Student: The target is Activator of Hsp90 ATPase homologue 1/2-like C-terminal domain-containing protein, from Flaviflexus.

Target sequence: MPLVTVSADDDRVDVTWSLTVAPAHAWDGLSSARGLHRWLGELIDGEIAPNSTFTIDHGQGYPCSSTVEIFEPGLALAYSWTFPDEPYSRVEWRIEPQDTGTLLHLNHSGLGDLADSYRDGWLAHLIYLEGHLLDTPLPMSMLMTVASTIGRR

Starting minibinder: MASYFKLLRKDEDKFFKLFPEDFKDLEEMKKSVNILVEFLSRVFRAQGDFENFEESLKEFKKKFIKKYQ

Modelled complex:
């Protein structure tokens, strides 16, 4: 079952997501420029690498700037997260091997009042990540609508 | 509405325009929507938040079709 747990507090979102793919495959989904455009956005500057900065365009004119803080292939990836008009925040992914797959842990902290909306956004992004990893890429043009659908619950 | 929806509404038109899909035809688009609906239902079932899911899906499909008409 893909979603295992999700919580959003005053300042943070935490998600645990079960995947049937191996840890290395999950890592490739999180870190490869080729895979990012299927679930998160287009890498338009820099690279996801140790001591590097990068920029992902979440849509024309809406770039998110990041500096990599943890880079442990197959295990952990963390970076800062800066959209225009948002507080400075931090995203941390951890990959936990399972007998027949992977548990993926996401923490996004420093969100202040944005935590609830980021909860719905991350659930949408994780649906798309799973689709990509299962070689069933989903239409990115619908990602925002998916997030709003989750938020109407 | 959820807080994330308020944030997305600020830039909603940008998000809709930025990842245009290369659908070969309307049939391929409908298949993609159906697959996405299946993933959505899995999330709602896992959370036990299935109330109003059918109504939300109707609005989801309406928005998508309206966008691409």
């Amino acid at each position: 079952m893909p979603l295992v747990t999700v919580s959003a507090d005053d300042d943070r979102v935490d998600v645990t997501w079960s995947l049937t793919v191996a840890p290395a495959h999950a890592w490739d989904g999180l870190s490869s420029a080729r895979g990012l455009h299927r679930w998160l956005g287009e890498l338009i500057d820099g690279e996801i690498a140790p001591n590097s900065t990068f920029t992902i365009d979440h849509g024309q004119g809406y770039p998110c700037s990041s500096t990599v803080e943890i880079f442990e292939p197959g295990l952990a990836l963390a970076y800062s997260w800066t959209f225009p008009d948002e507080p400075y925040s931090r995203v941390e992914w951890r990959i936990e091997p399972q007998d027949t797959g992977t548990l993926l842990h996401l923490n996004h902290s420093g969100l202040g009042d944005l935590a609830d909306s980021y909860r719905d956004g991350w659930l949408a992004h994780l649906i798309y990540l799973e689709g990509h990893l299962l070689d069933t890429p989903l239409p990115m043009s619908m990602l925002m609508t998916v997030a709003s659908t989750i938020g109407r619950r | 509405m959820a807080s994330y929806f308020k944030l997305l509404r600020k830039d909603e038109d940008k998000f809709f325009k930025l990842f245009p899909e290369d659908f070969k035809d309307l049939e391929e688009m409908k298949k993609s929507v159906n697959i996405l609906v299946e993933f959505l239902s899995r999330v709602f079932r896992a959370q036990g938040d299935f109330e109003n899911f059918e109504e939300s899906l109707k609005e989801f499909k309406k928005k998508f079709i309206k966008k691409y008409q």

Every structure and binding outcome here is computed, not measured.

What does S3L/F19W/F60Q do to the binder in trial 1?

Tutor: Binder S3 has no steady partner, F19 touches target H58 and M140, and F60 rests on target M142, T145 and V146. The variant ties in silico, so the start remains the incumbent. It docks differently, with none of the new residues engaged, which makes their roles hard to judge.

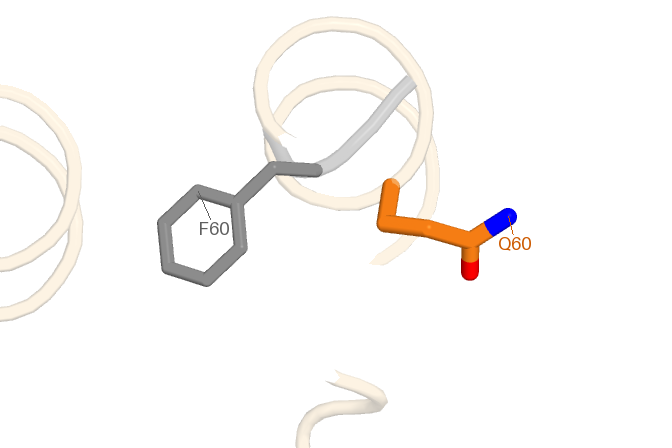
F60Q is shown with the old binder laid onto the new pose, old side chain gray and new orange, and no target residue (otherwise blue) near enough to draw. In every panel, a dashed line is a polar contact in that particular model; the description keeps to bonds found in a majority of the models.

Student: Trial 2 is F19M/L36F/L40E/F44M. What do these positions touch?

Tutor: Besides F19's contacts, binder L36 sits among target Y128, L138, P139, M142 and V146, while L40 and F44 share target T149 and I150. The variant underperforms in silico and has no reliable pose. Burying glutamate's charge may be responsible, though it isn't isolated.

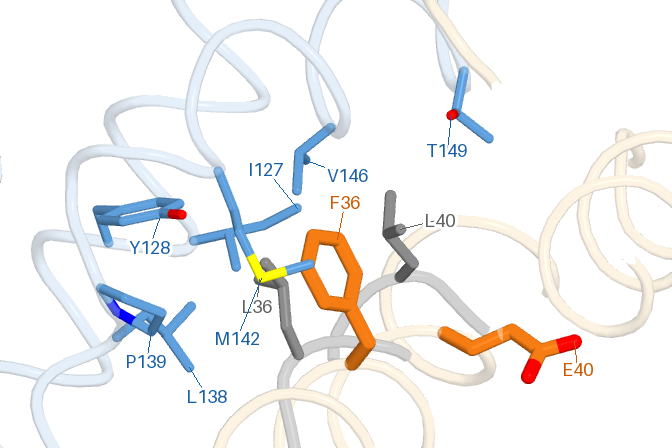
L36F and L40E appear with target Y128, L138, M142 and V146.

Student: And trial 3, A2K/D11N/F15S/F64L?

Tutor: Binder A2 and D11 are unengaged; F15 touches target M144, and F64 target M142. Predicted binding is about unchanged. N11 makes a backbone hydrogen bond to target Q60, which S15 grazes, and L64 keeps the old contact, so gains may offset losses.

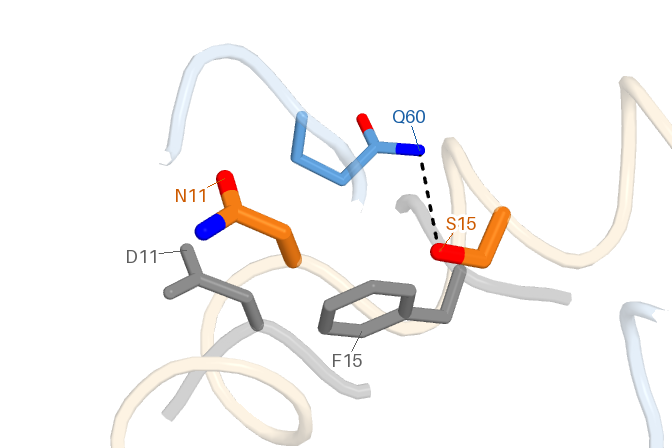
F15S and D11N are overlaid near target Q60.

Student: What about L8H/F15D/V43L in trial 4?

Tutor: Binder L8 and F15 touch target M144, and V43 target I127. The score is level. H8 keeps its partner and D15 disengages, while the longer L43 reaches target L3, W17, L123 and I150, perhaps compensating.

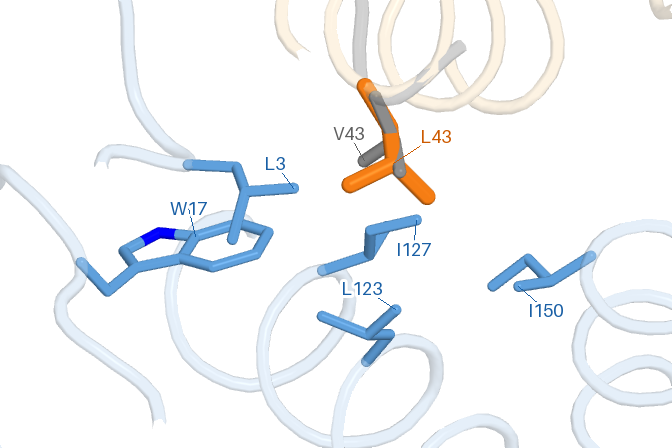
V43L appears with target L3, W17, L123, I127 and I150.

Student: How does trial 5, K14I/F39E/F44W, fare?

Tutor: Binder K14 grazes target Q60, F39 lies on target I127, E130 and L138, and F44 on target T149, I150 and R153. The set is predicted to weaken binding, and its placement is uncertain. Trading a ring for a negative charge beside target E130 is one plausible cause.

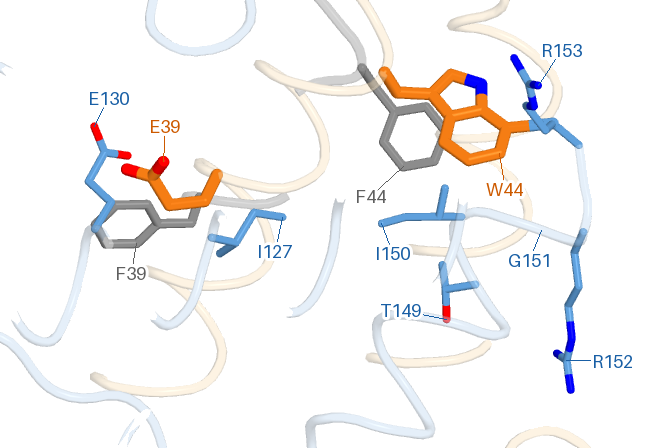
F39E and F44W appear with target I127, E130, I150 and R153.

Student: Trial 6 is R45I alone. Does it matter?

Tutor: Binder R45 has no lasting target contact, and the mutation is neutral in silico. Isoleucine only brushes target M1, suggesting a peripheral position.

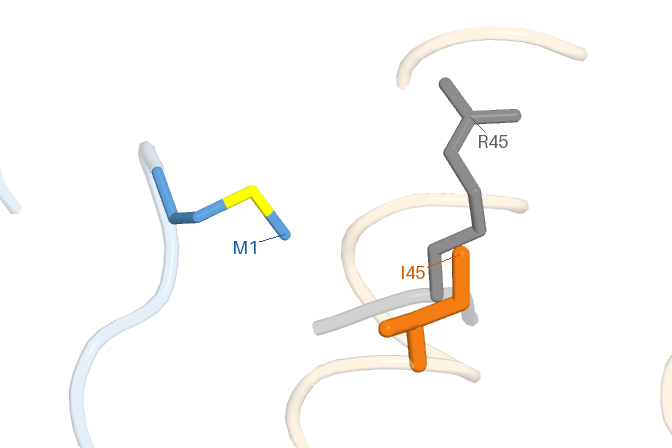
R45I appears with target M1.

Student: And S3H in trial 7?

Tutor: Binder S3 is unengaged. The variant scores about the same, so the incumbent stays. Histidine meets target Y62, without evident benefit.

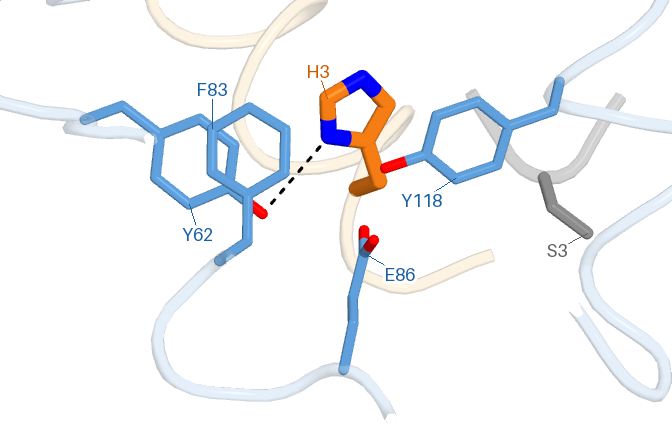
S3H is overlaid near target Y62, F83, E86 and Y118.

Student: What happens with D11Y/F60T in trial 8?

Tutor: Binder D11 is free, whereas F60 covers target M142, T145 and V146. The pair is inferior by the score, with no dependable pose. Threonine may be too small for that patch, although Q60 is tolerated in trial 1's different pose, and D11Y could contribute.

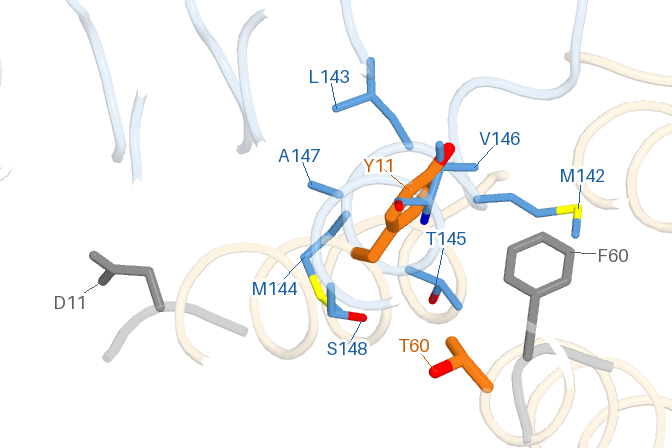
F60T and D11Y are laid onto the earlier pose, beside target M142 through S148.

Student: What about Q47M in trial 9?

Tutor: Binder Q47 touches target L3. The mutation is predicted to strengthen binding greatly, and this becomes the incumbent. M47 lies against target L123, where a flexible, nonpolar chain probably fits better than an amide. Contacts shift elsewhere too, with binder Y4 gaining target F83.

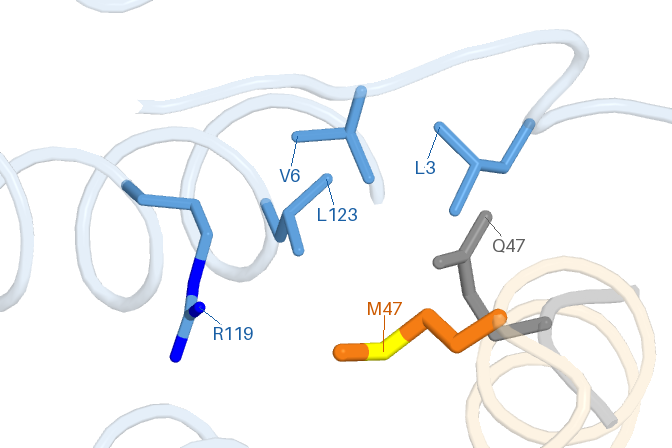
Q47M appears with target L3, V6, R119 and L123.

Student: Trial 10 adds Y4F/E12I/F19M. What follows?

Tutor: Binder Y4 now touches target H58, Y62 and F83, E12 hydrogen-bonds to target T145 and S148, and F19 meets target M140 and S141. The variant badly underperforms in silico and cannot be placed reliably. Isoleucine cannot make glutamate's hydrogen bonds, but any of the three mutations could matter.

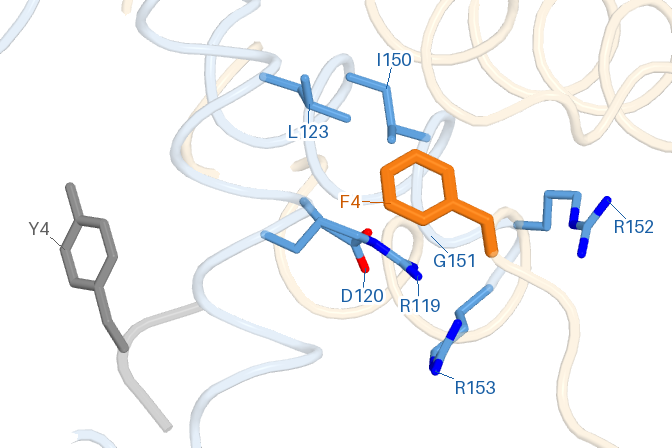
Y4F is laid onto the earlier pose, with target R119, D120, L123 and R153.

Student: And F15S alone, in trial 11?

Tutor: Binder F15 now rests on target L143 and M144. Serine is predicted to weaken binding. It holds neither, suggesting that this incumbent relies on the ring's hydrophobic contact more than the start does, where mixed sets tolerate its loss.

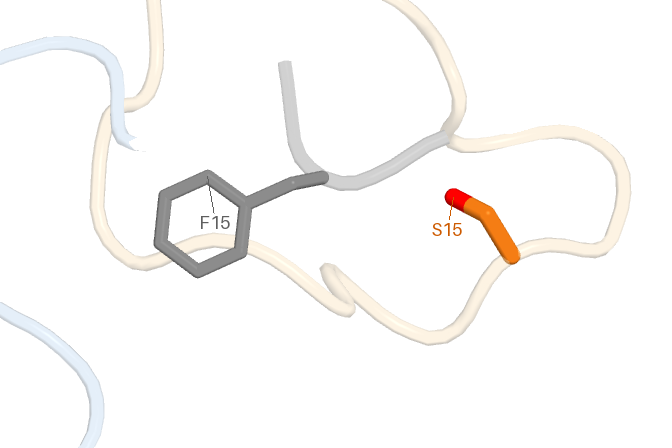
F15S is overlaid on the new pose, with no target residue near enough to draw.

Student: How does V37A/F39Y/D49E do in trial 12?

Tutor: Binder V37 and D49 lack steady partners; F39 touches target I127, E130 and L138. The variant outperforms the incumbent in silico and replaces it. Y39 keeps those contacts, adds target P2 and hydrogen-bonds to target E130. E49 forms a salt bridge with target R153, while A37 stays free. The hydroxyl and the longer acid may both help.

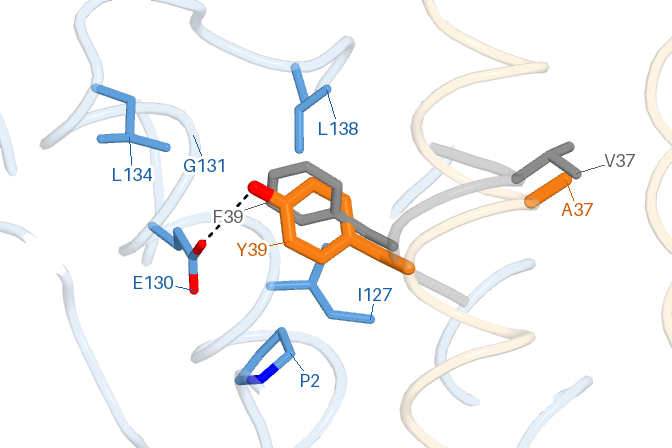
F39Y and V37A appear with target P2, I127, E130 and L138.

Student: What about trial 13, K6Q/F15S/S56H?

Tutor: Binder K6 is free, F15 covers target L143 and M144, and S56 skims target T149 and R153. The result is far inferior by the score. H56 meets target R152 and R153, but Q6 and S15 make only glancing contacts. Given trial 11, F15S is the likeliest cause.

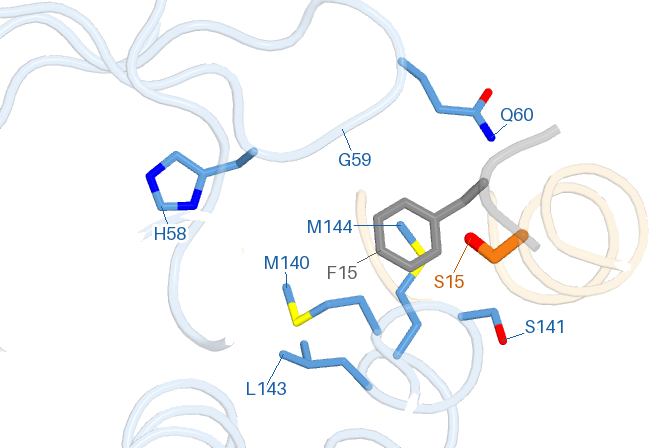
F15S appears with target Q60, S141, L143 and M144.

Student: And K6Q/L7K in trial 14?

Tutor: Binder K6 is free, and L7 touches target Y62. The pair is superior by the score and is carried forward. Q6 meets target S117, while K7 retains target Y62 and forms a salt bridge with target D85. Lysine plausibly suits this spot by combining a greasy stem with a charged tip, though neither mutation is isolated.

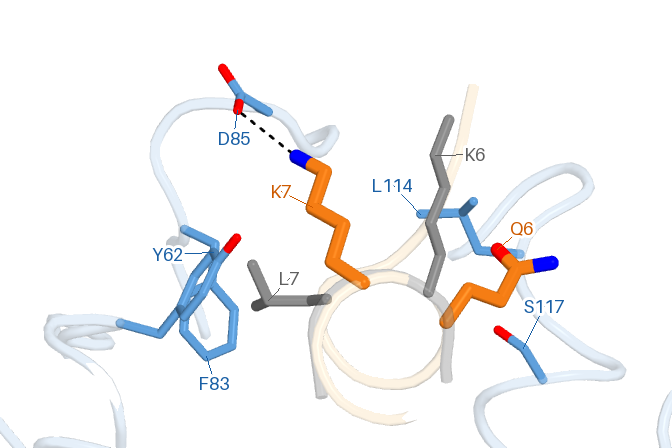
L7K and K6Q appear with target Y62, D85 and S117.

Student: Trial 15 is A2K/F5Y/L8Q/R9I. How does it compare?

Tutor: Binder A2 grazes target L114, F5 touches target Y118, G121 and H125, and L8 target Q60, Y62 and M144. Binder R9 pairs with target D120 and lies along target M144, A147 and S148. The set is predicted to strengthen binding and becomes the incumbent. Y5 adds a hydrogen bond to target H125, and I9 keeps arginine's packing without the salt bridge. K2 still only grazes, and Q8 retains target Y62 and M144. The new hydroxyl may help, but credit cannot be divided.

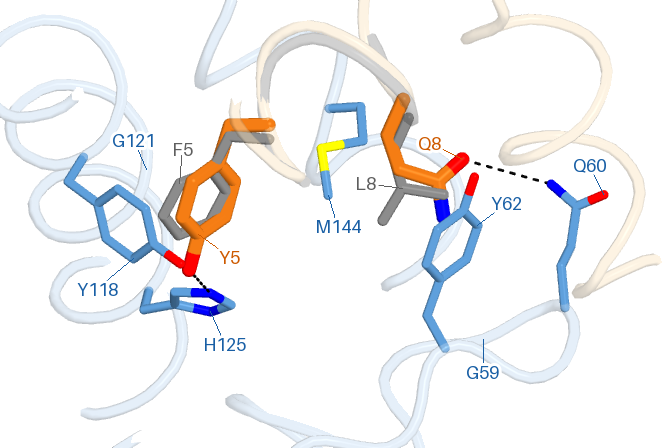
F5Y and L8Q appear with target Y62, Y118, H125 and M144.

Student: What does F15S/D25S do in trial 16?

Tutor: Binder F15 still covers target L143 and M144; D25 is unengaged. The variant underperforms heavily in silico. Neither serine holds the target, again pointing to the missing ring.

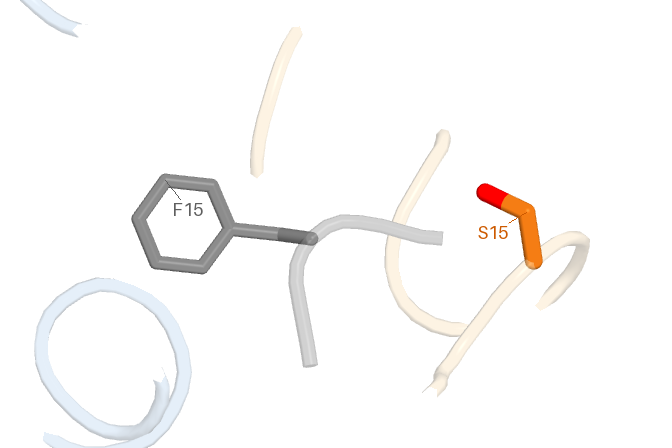
F15S is overlaid on the new pose, with no target residue within drawing range.

Student: And F60A in trial 17?

Tutor: Binder F60 spans target M142, T145, V146 and T149. Alanine is predicted to weaken binding sharply. It merely brushes target T149, so this pose appears to need a large side chain against that helix.

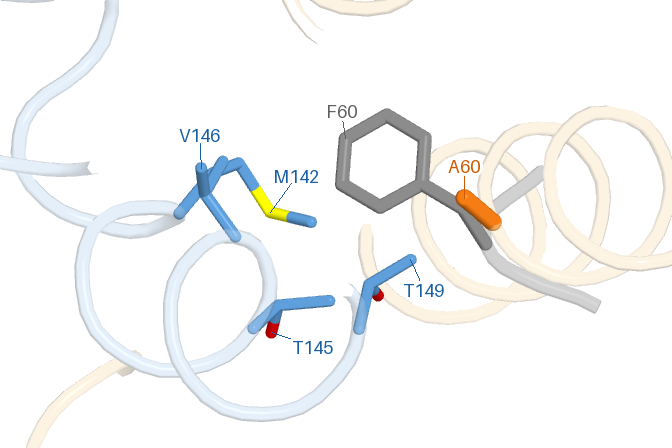
F60A appears with target M142, T145, V146 and T149.

Student: What about L36Y/L40M in trial 18?

Tutor: Binder L36 nestles among target Y128, L138, P139, M142 and V146, and L40 touches target V146, T149 and I150. The pair is far inferior by the score, with no trustworthy pose. An aromatic ring may crowd L36's site, though here, as in trial 2, L40 changes too.

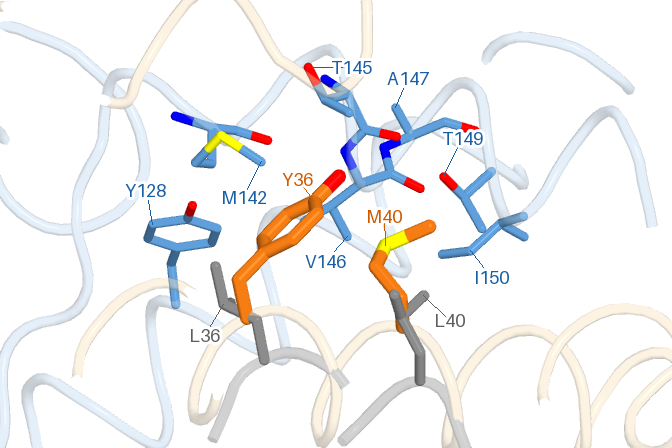
L36Y and L40M are laid onto the earlier pose, with target Y128, M142, V146 and I150.

Student: How does F15V/Y39A fare in trial 19?

Tutor: Binder F15 touches target L143 and M144, and Y39 target P2, I127, E130 and L138. The mutations are predicted to weaken binding greatly. V15 just skims target T145, and A39 keeps only target I127. Both probably leave hydrophobic surface uncovered.

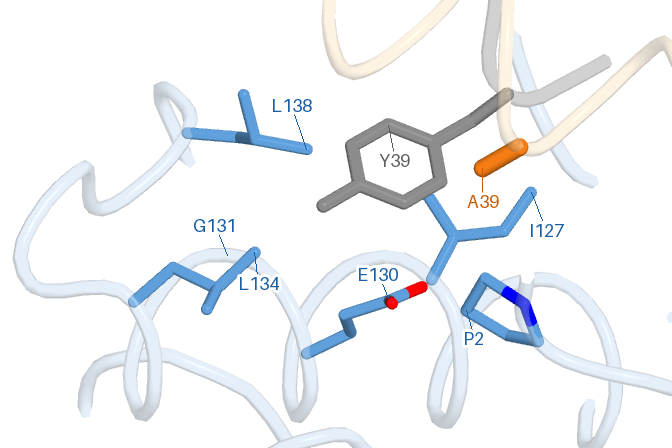
Y39A appears with target P2, I127, E130 and L138.

Student: Which design is best overall?

Tutor: The incumbent from trial 15, which far outperforms the start in silico and has a confidently predicted interface. It carries A2K/F5Y/K6Q/L7K/L8Q/R9I/V37A/F39Y/Q47M/D49E.

Final sequence: MKSYYQKQIKDEDKFFKLFPEDFKDLEEMKKSVNILAEYLSRVFRAMGEFENFEESLKEFKKKFIKKYQ

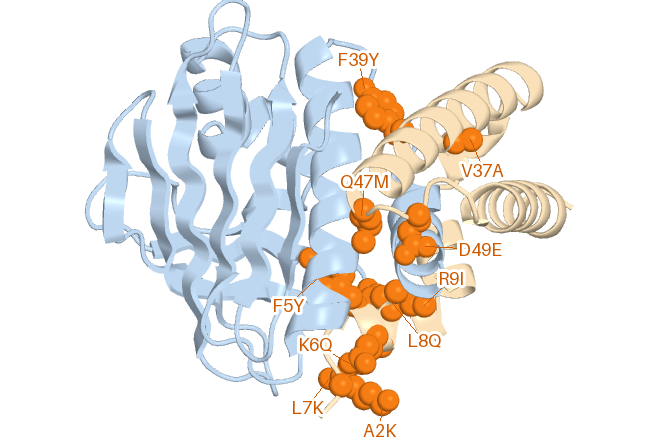
The final complex shows the target in pale blue and the binder in pale orange, with mutated side chains as orange spheres.

Student: What does this target want from a binder?

Tutor: The predictions favor a broad hydrophobic face: binder leucines at 36 and 40, with aromatic rings at 15, 39, 44 and 60, covering target I127, L138 and the helix from M142 to I150. They also favor methionine at binder 47, near target L123, the only gain traced to a single mutation.

Around that face, they favor matched polar groups, though these are tested only in combinations: binder Y5 with target H125, binder K7 with target D85, binder E12 with target T145 and S148, and binder E49 with target R153.

They disfavor shrinking binder F15 or F60 in this pose and, less certainly, shrinking Y39, placing acids at 39 or 40, or putting a ring at 36.